# Reshaping a minibinder's interface with a fungal BTB domain-containing protein

The starting design is a 63-residue minibinder that lays two helices against a largely helical surface of its target, a BTB domain-containing protein from Orbiliaceae. None of these binders has been made or tested; all structures and binding effects are predicted.

Target sequence, possibly one domain of the protein: MSFKETPFYTFAPPDITIVAKDQAFRVHDYVLSPQSEFFKTALQSETKEAYERCIKISEIQPNVMTEVLNWLYRAPLTSPLDTGDTAFSTSSVAKMKEILQAHEFLQIKGATREYCKFIEDELQKLGTDPTVRHPREDGNGTFLTFHRNYTSNIAELLNEIYRSGCTVSKEAIARLIATISYDNNGNECRLSRFATAVEKLQDPDGRFFRDISLALIALRMAR

Starting binder: MKPRRLKFVDDDGREFAKTFYSDEDMEEFVEEKFDSLSLASKYNLPYIFYEYAQDAIYDFENE

Folding the sequences together gives this model.
């Protein structure tokens, strides 16, 4: 039985242990409780966990907990564009969705809105950063290579923004769709792959499907 | 644009058709009537409009 322990540092020694699956994090009440109603409530309860100052969270994977704690300690966020050889890999997108879900689960003040804004900003780089939009050249290029399923992975990220209660403008979505459909892969399949990915997603409020529809109309109007 | 006649179902289950004479007519319809559509019609809207946008993407690439 092994047990990883990851310390976080301030001017004070850590006074709380968080256990996510098989990894422990040594952290600070005064960093967590003001920002998270979950931790505030858990640490003020009359439970064994509060008395021992050891909170077990089985719902959150250790690599996701690391990113959430980094956010709480004001560390830089990990971009889906900086994940090795391919942009918007399935694993990177899954992790970002899990981070959004973890922010909600832990009731961290403002984190959902700020993380949704971060995701939107990273998506907008697809239309504004020339090094991101261009395919990798014959070994001498500086351009990113996109994951083969990046179209559906991007649709899933957009939907997750909406499921988190945030939105993206129809014009930004239209520009994104045009960017990901143009000359990166076979043209005839790319827009239909995006539409197929959208069709499989859930949208209980209808706001995502409404804005996608408006974005598709806006794409035609922008010509 | 060419007039487009599309079929929908409202939230009472009644079928109806709407003819669109411009992109603005389509935009106005979605903005005003989306909430009154059945779930099935709401879920089909992105697919219906991707065919429309696909024509725009195709034309752009062949300029």
């Amino acid at each position: 039985m092994s047990f990883k322990e990851t310390p976080f540092y301030t001017f004070a020694p850590p006074d709380i242990t968080i256990v996510a699956k098989d990894q422990a994090f040594r952290v600070h009440d005064y960093v967590l409780s003001p920002q998270s109603e979950f931790f505030k409530t858990a640490l003020q309860s009359e439970t064994k966990e509060a008395y021992e100052r050891c909170i077990k969270i089985s719902e959150i994977q250790p690599n996701v907990m690391t990113e959430v704690l980094n956010w709480l300690y004001r560390a830089p966020l990990t971009s889906p564009l900086d994940t090795g050889d391919t942009a918007f890999s399935t694993s990177s997108v899954a992790k970002m969705k899990e981070i959004l879900q973890a922010h909600e689960f832990l009731q961290i003040k403002g984190a959902t809105r700020e993380y949704c804004k971060f995701i939107e900003d990273e998506l907008q780089k697809l239309g504004t950063d020339p090094t991101v939009r261009h395919p990798r050249e014959d070994g001498n290029g500086t351009f990113l290579t996109f994951h083969r399923n990046y179209t559906s992975n991007i649709a899933e990220l957009l939907n997750e923004i909406y499921r988190s209660g945030c939105t993206v403008s129809k014009e930004a979505i239209a520009r994104l769709i045009a960017t990901i459909s143009y000359d990166n892969n076979g043209n005839e399949c790319r827009l239909s792959r995006f539409a197929t990915a959208v069709e499989k997603l859930q949208d209980p409020d209808g706001r995502f499907f409404r804005d996608i529809s408006l974005a598709l109309i806006a794409l035609r109007m922008a010509r | 644009m060419k007039p487009r006649r599309l079929k929908f179902v409202d939230d009472d289950g009644r079928e109806f058709a709407k003819t669109f004479y411009s992109d603005e007519d389509m935009e106005e319809f979605v903005e005003e009537k989306f909430d009154s559509l059945s779930l099935a019609s709401k879920y089909n809207l992105p697919y219906i409009f991707y065919e429309y946008a696909q024509d725009a993407i195709y034309d752009f690439e062949n300029e």

On the binder's first helix, Met26, Val30 and Phe34 rest against target Ile217, Leu214 and Phe209, respectively, while Glu27 and Glu31 form salt bridges with target Lys170. On its second helix, Pro46, Phe49 and Tyr50 cover a hydrophobic stretch that includes target Leu191, Val198, Ile212 and Leu216.

Each trial makes replacements in the parent sequence, meaning the best design so far, and only a predicted improvement is carried forward. Replaced residues always belong to the binder, and their contact partners to the target.

## Trial 1: Y50F and E61R

On the second helix, Tyr50 touches target Leu191, Ser192 and Ala195, and Glu61 touches Tyr182. For predicted binding, the pair is highly beneficial, and the variant becomes the parent sequence.

Phe50 keeps Leu191 and reaches target Ile177, Ser181, Arg190, Phe194 and Leu216, while Arg61 adds Ala178. Losing the hydroxyl may let the ring settle among nonpolar side chains, although the two replacements' contributions cannot be separated.

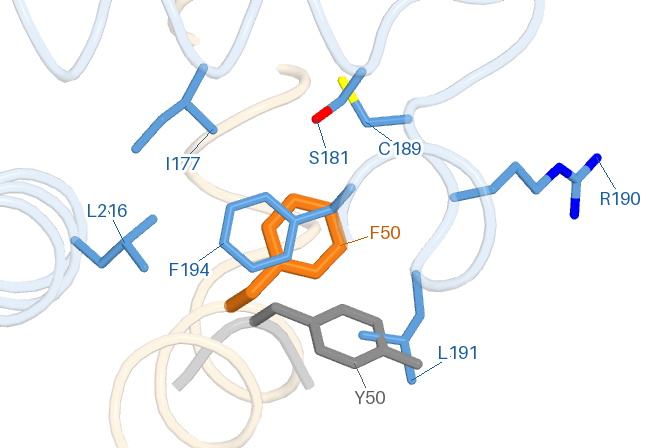
Y50F, with the old side chain gray, the new one orange, and target residues including Ile177, Leu191 and Phe194 blue. Here and below, any dashes link polar atoms that lie close in one sampled model; the text follows the consensus of the predictions, so the two can differ.

## Trial 2: E31S and D35E

Both first-helix residues graze target Arg210, and Glu31 also brushes Leu214. For this binder, the pair is predicted to be binding-neutral, so the parent sequence stands.

Ser31 and Glu35 remain just as marginal to the interface, which probably explains the indifference.

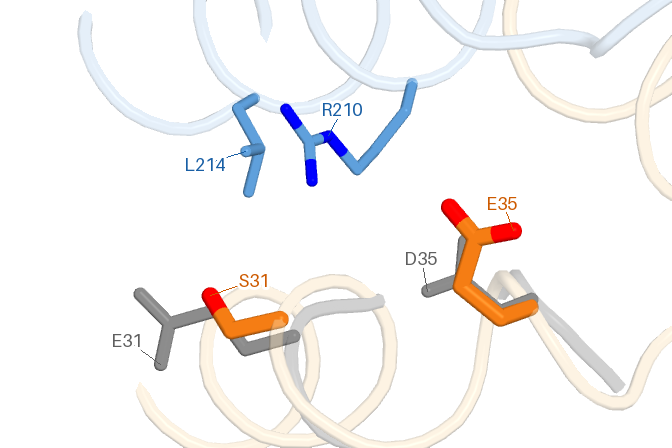
E31S and D35E beside target Arg210 and Leu214.

## Trial 3: M26L and A56F

Met26 lies against target Ile217, and Ala56, on the second helix, against Leu219, Arg220 and Arg223. Relative to the parent sequence, the variant is expected to bind far worse.

Leu26 retains Ile217, while Phe56 keeps the arginines but loses Leu219. A ring may be too bulky for alanine's place, or branched leucine may fit less well than flexible methionine.

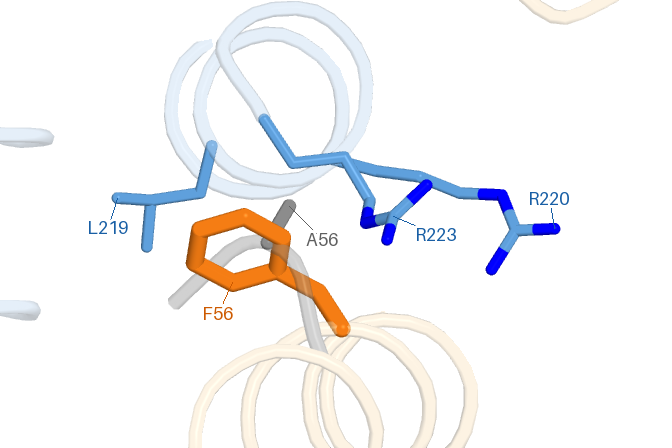
A56F with target Leu219, Arg220 and Arg223.

## Trial 4: F34Y, Y43V, A56Y and F60Y

Phe34 and Tyr43 share target Phe209, and Tyr43 hydrogen-bonds to the Asp203 backbone. Ala56 and Phe60 share Leu219, with Phe60 also covering Ala174, Arg175 and Ala178. Taken as a set, the replacements appear to strongly disfavor modelled binding.

Tyr34 gains a hydrogen bond to the Gly206 backbone but leaves Phe209. Val43 cannot make tyrosine's hydrogen bond, Tyr56 loses Leu219, and Tyr60 finds no lasting partner. These scattered losses plausibly outweigh the gains.

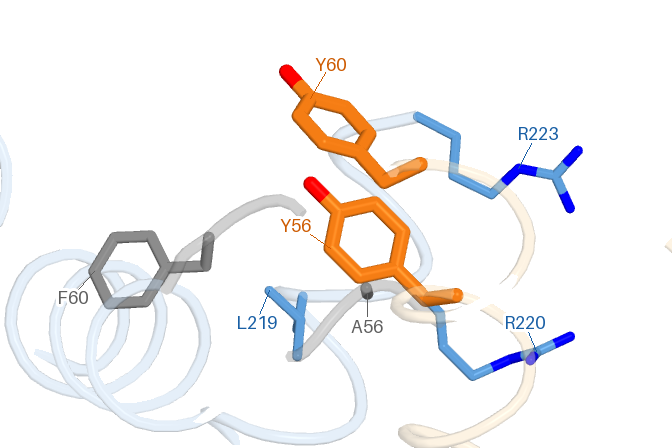
F60Y and A56Y near target Leu219, Arg220 and Arg223, with the old binder laid onto the new pose.

## Trial 5: F50I and Y58F

Phe50 sits among target Ile177, Leu191, Phe194 and Leu216, whereas Tyr58 only skims Glu188. For binding to the target, the pair is predicted to be highly detrimental.

The binder shifts. Ile50 touches Leu191, Ala195 and Leu216 but misses Ile177 and Phe194, and Phe58 makes no stable contact. Hydrophobicity alone seems insufficient at position 50, where the reach of a flat ring may matter.

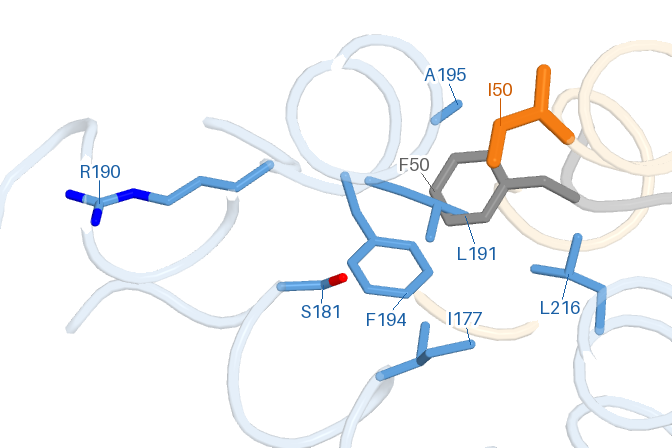
F50I among target Ile177, Leu191, Phe194, Ala195 and Leu216.

## Trial 6: D23G, E27A, E31Q and F34L

Along the first helix, Asp23 forms a salt bridge with target Arg220, Glu27 meets Met221, Glu31 brushes Leu214, and Phe34 covers Gly206, Phe209 and Arg210. For this binder, the set greatly hinders computed binding.

The pose moves, the salt bridge disappears, and Leu34 holds only Arg210. Gln31 leans more firmly on Leu214, but Gly23 and Ala27 hardly reach the target. Trimming these side chains probably weakens the helix's grip, and glycine may also destabilize the helix itself.

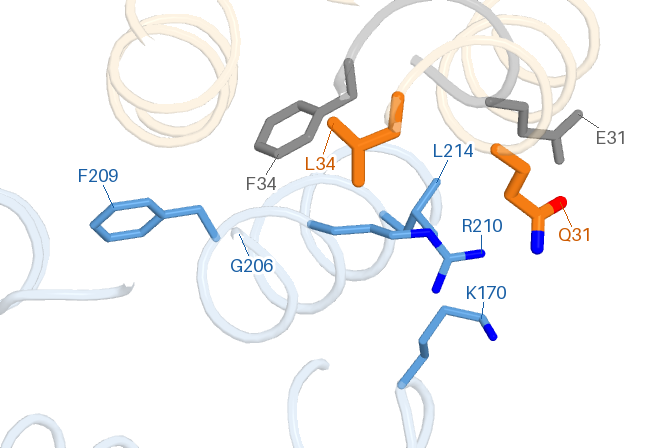
F34L and E31Q with target Gly206, Phe209, Arg210 and Leu214.

## Trial 7: M1K and L45V

Met1, in the binder's opening loop, lightly touches target Arg220, and second-helix Leu45 grazes Ser213. Compared with the parent sequence, the variant is predicted to bind far worse.

Lys1 brings a positive side chain close to Arg220, suggesting repulsion. Val45 still grazes Ser213, though valine generally suits helices less well than leucine. Such faint contacts do not fully explain so large a drop.

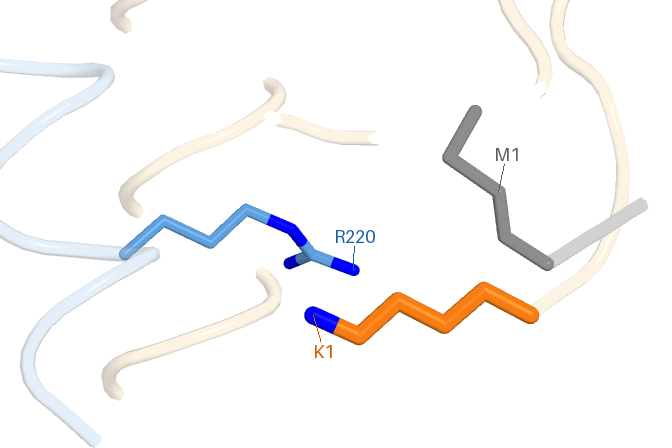
M1K beside target Arg220.

## Trial 8: K42M and A56G

On the second helix, Lys42 skims target Asp205 and Phe209, while Ala56 meets Leu219, Arg220 and Arg223. Taken together, the replacements appear to strongly disfavor predicted binding.

The variant has no reliable bound arrangement, so its contacts cannot be read. Glycine might loosen the helix. Since variants with larger residues at position 56 also fare poorly, alanine may offer a useful combination of small size and helix stability.

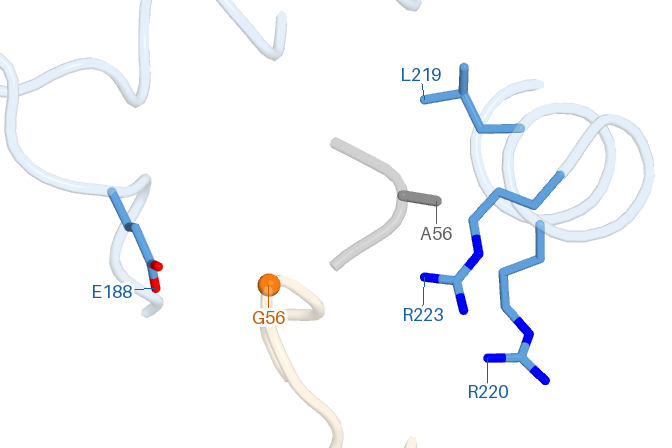
A56G near target Leu219, Arg220 and Arg223, with the variant laid onto the earlier design's pose.

## Trial 9: P46Q and Y58F

Pro46 nestles against target Phe194, Phe209 and Ile212, and Tyr58 just reaches Glu188. For modelled binding, the pair is severely detrimental.

Gln46 keeps only Phe209, and Phe58 again lacks a steady partner. A long polar side chain probably suits this hydrophobic spot poorly, although Y58F, shared with trial 5, could contribute to both results.

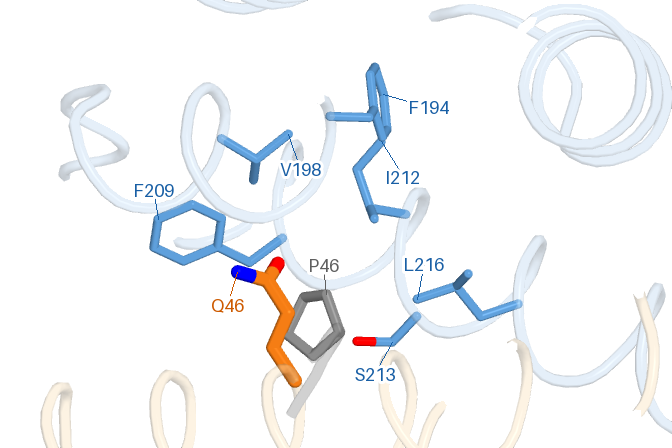
P46Q with target Phe194, Phe209 and Ile212.

## Trial 10: D23Y, D35M, F50W and F60V

Asp23 pairs with target Arg220, Asp35 grazes Arg210, Phe50 reaches Ile177 and Phe194, and Phe60 covers the surface around Ala178. For this binder, the set is predicted to hinder binding.

Tyr23 trades the salt bridge for a hydrogen bond, Met35 lies against Gly206 and Arg210, and Val60 touches only Tyr182. Trp50 contacts the same residues as Ile50 did, hinting that phenylalanine fits where neither a smaller nor a larger side chain does.

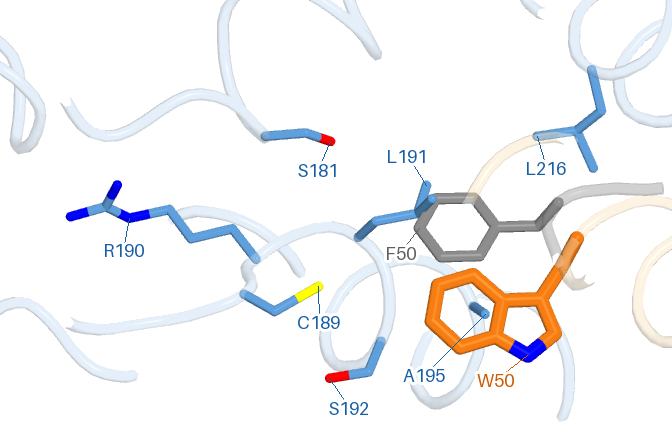
F50W among target Leu191, Ala195 and Leu216.

## Trial 11: E27I, L45Y, P46F and A56W

Glu27 touches target Met221, and Leu45 brushes Ser213. Pro46 faces Phe194, Phe209 and Ile212, while Ala56 faces Leu219, Arg220 and Arg223. Relative to the parent sequence, the variant is expected to bind far worse.

No dependable pose emerges. Crowding is a plausible cause, since large rings replace two compact residues that already touch the target.

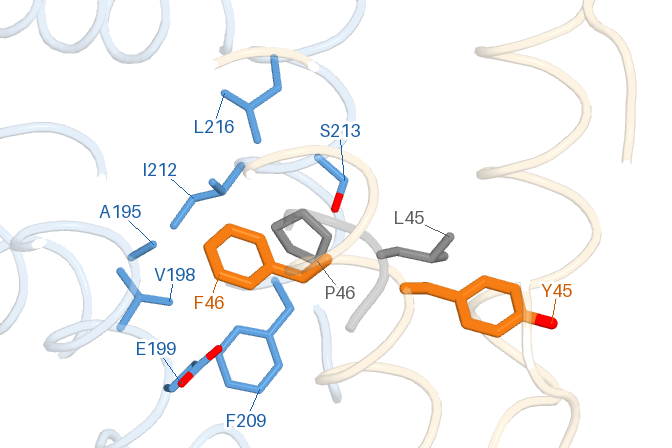
P46F and L45Y with target Val198, Phe209, Ile212 and Ser213.

## Trial 12: E27L, Y43K, Y47L and F60E

Glu27 meets target Met221, Tyr43 engages Phe209 and the Asp203 backbone, Tyr47 touches Ala195, and Phe60 covers Ala174, Arg175, Ala178 and Leu219. Taken as a group, the replacements appear to favor computed binding, and all four enter the parent sequence.

Lys43 forms a salt bridge with Glu199 while retaining Phe209, and Glu60 forms one with Arg175. Leu27 meets Ile217, and Leu47 spreads across Leu191, Phe194, Ala195 and Val198. Complementary charges and wider nonpolar contact are likely reasons, though no single replacement can be credited.

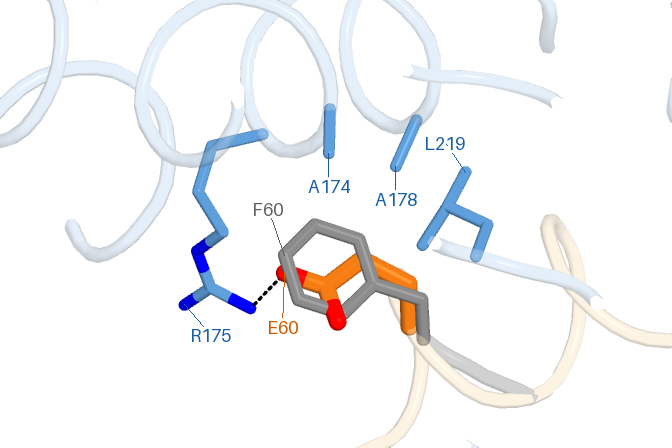
F60E with target Ala174, Arg175, Ala178 and Leu219.

## Trial 13: P46A and I57Q

Pro46 contacts target Phe194, Phe209 and Ile212, and Ile57, farther along the second helix, contacts Ile177, Ala178, Cys189 and Leu216. For binding to the target, the pair is predicted to be beneficial, and both join the parent sequence.

The binder repositions, with Ala46 touching only Phe209 and Gln57 hydrogen-bonding to the Ser181 backbone. Binder Glu24 and Leu27 gain target Met221, and binder Val30 gains target Ile217. Both replaced positions lose packing, so their contacts alone do not explain the gain. Alanine may allow a more regular helix than proline while staying compact, unlike glutamine or phenylalanine.

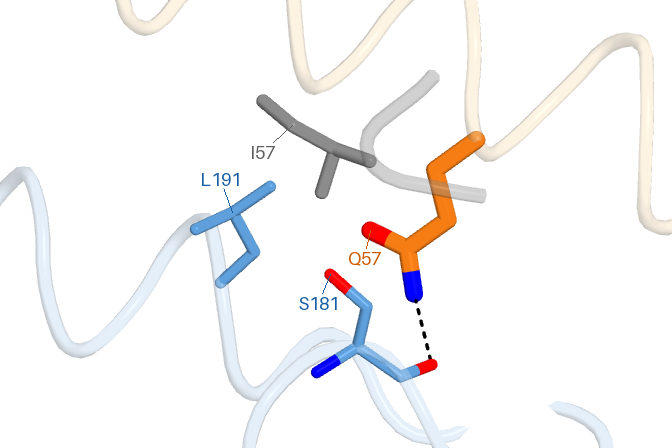
I57Q near target Ser181 and Leu191, with the old binder laid onto the new pose.

## Trial 14: E31F, F34L, L39Q and L47N

Glu31 skims target Arg210 and Leu214, Phe34 covers Phe209 and Arg210, Leu39 meets Pro204 and Phe209, and Leu47 now rests on Glu199. For this binder, the set greatly hinders predicted binding.

The variant cannot be placed on the target with any certainty. Reduced hydrophobic cover around Phe209 is one possible cause, consistent with the earlier variants that replace Phe34.

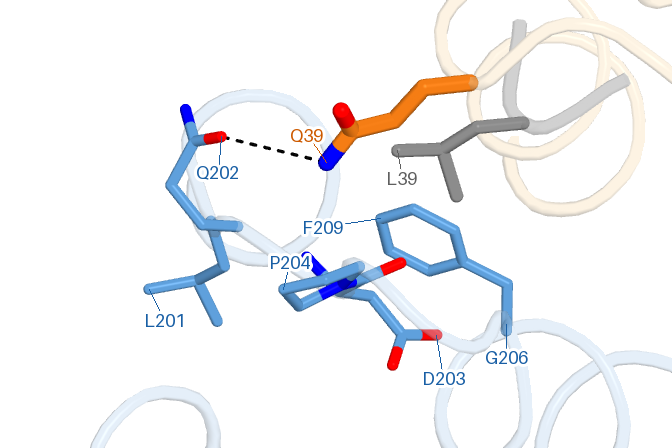
L39Q with target Asp203, Pro204, Gly206 and Phe209.

## Trial 15: D23E and D35E

Asp23 and Asp35 form salt bridges with target Arg220 and Arg210, respectively. The variant is expected to bind about as well as the parent sequence, which stays in place.

Both glutamates preserve those bridges, suggesting that these charge pairs tolerate a little extra length.

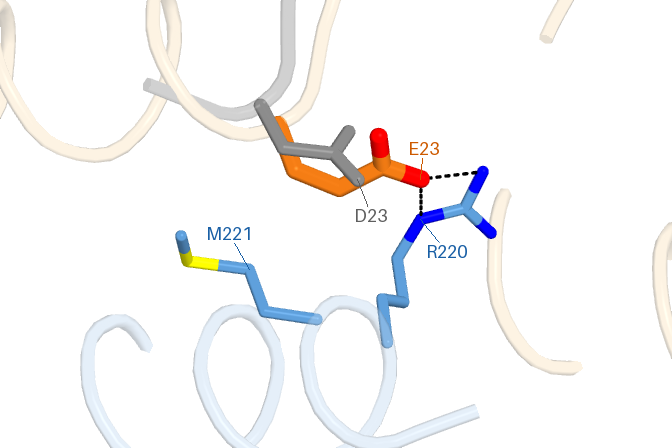
D23E beside target Arg220 and Met221.

## Trial 16: L39A, K43R, L47V and Y52F

On the second helix, Leu39 touches target Pro204 and Phe209, Lys43 hydrogen-bonds to the Glu199 backbone, Leu47 rests on Glu199, and Tyr52 lies against Arg220. Taken together, the replacements appear neutral for modelled binding and are not kept.

Arg43 adds a hydrogen bond to the Leu201 backbone, and Val47 retains Glu199, but Ala39 loses contact and Phe52 only grazes Arg220. Gains and losses may cancel, or each may matter little.

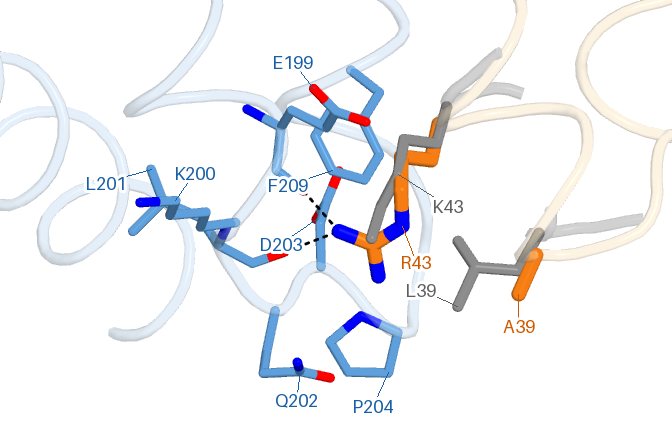
K43R and L39A with target Glu199, Leu201, Pro204 and Phe209.

## Trial 17: L39E and A53L

Leu39 meets target Pro204 and Phe209, while Ala53 scarcely reaches Leu191 and Leu216. For predicted binding, the pair is neutral, leaving the parent sequence unchanged.

Leu53 gains firm contact with Leu191, Leu219 and Arg220, but Glu39 merely brushes Asp203 and Pro204. Packing added in one place may be offset by packing lost in the other.

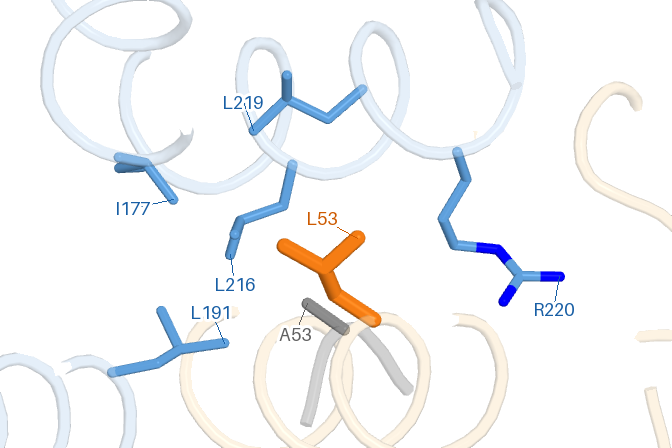
A53L among target Leu191, Leu216, Leu219 and Arg220.

## The resulting design

The best design comes from trial 13 and carries E27L, Y43K, P46A, Y47L, Y50F, I57Q, F60E and E61R. It is predicted to bind far better than the starting design, through a confidently modelled interface.

Final binder: MKPRRLKFVDDDGREFAKTFYSDEDMLEFVEEKFDSLSLASKKNLALIFFEYAQDAQYDERNE

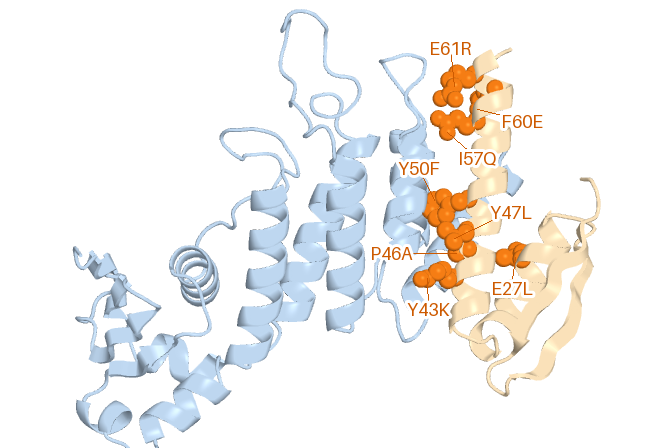
The final complex, with the target pale blue, the binder pale orange, and side chains that differ from the start as orange spheres.

## What this target wants from a binder

Every trial combines replacements, so preferences at single positions are inferences. The predictions favor a hydrophobic center, with binder Phe50 against target Leu191, Phe194 and Leu216, and binder Phe34 against target Phe209 and Arg210. Binder Met26, Leu27, Val30 and Phe49 surround target Ile217, though the last two are never varied. Compact residues suit binder positions 46 and 56, with alanine favored at both.

Around this center, the predictions favor polar partners: acids at binder positions 23 and 35 for target Arg220 and Arg210, lysine or arginine at position 43 near target Glu199, and glutamine at position 57 for the target's Ser181 backbone. Binder position 39 appears more tolerant.

They disfavor variants that replace Phe34 or Phe50, put large side chains at position 46 or 56, introduce glycine into the helices, or bring a positive charge near target Arg220.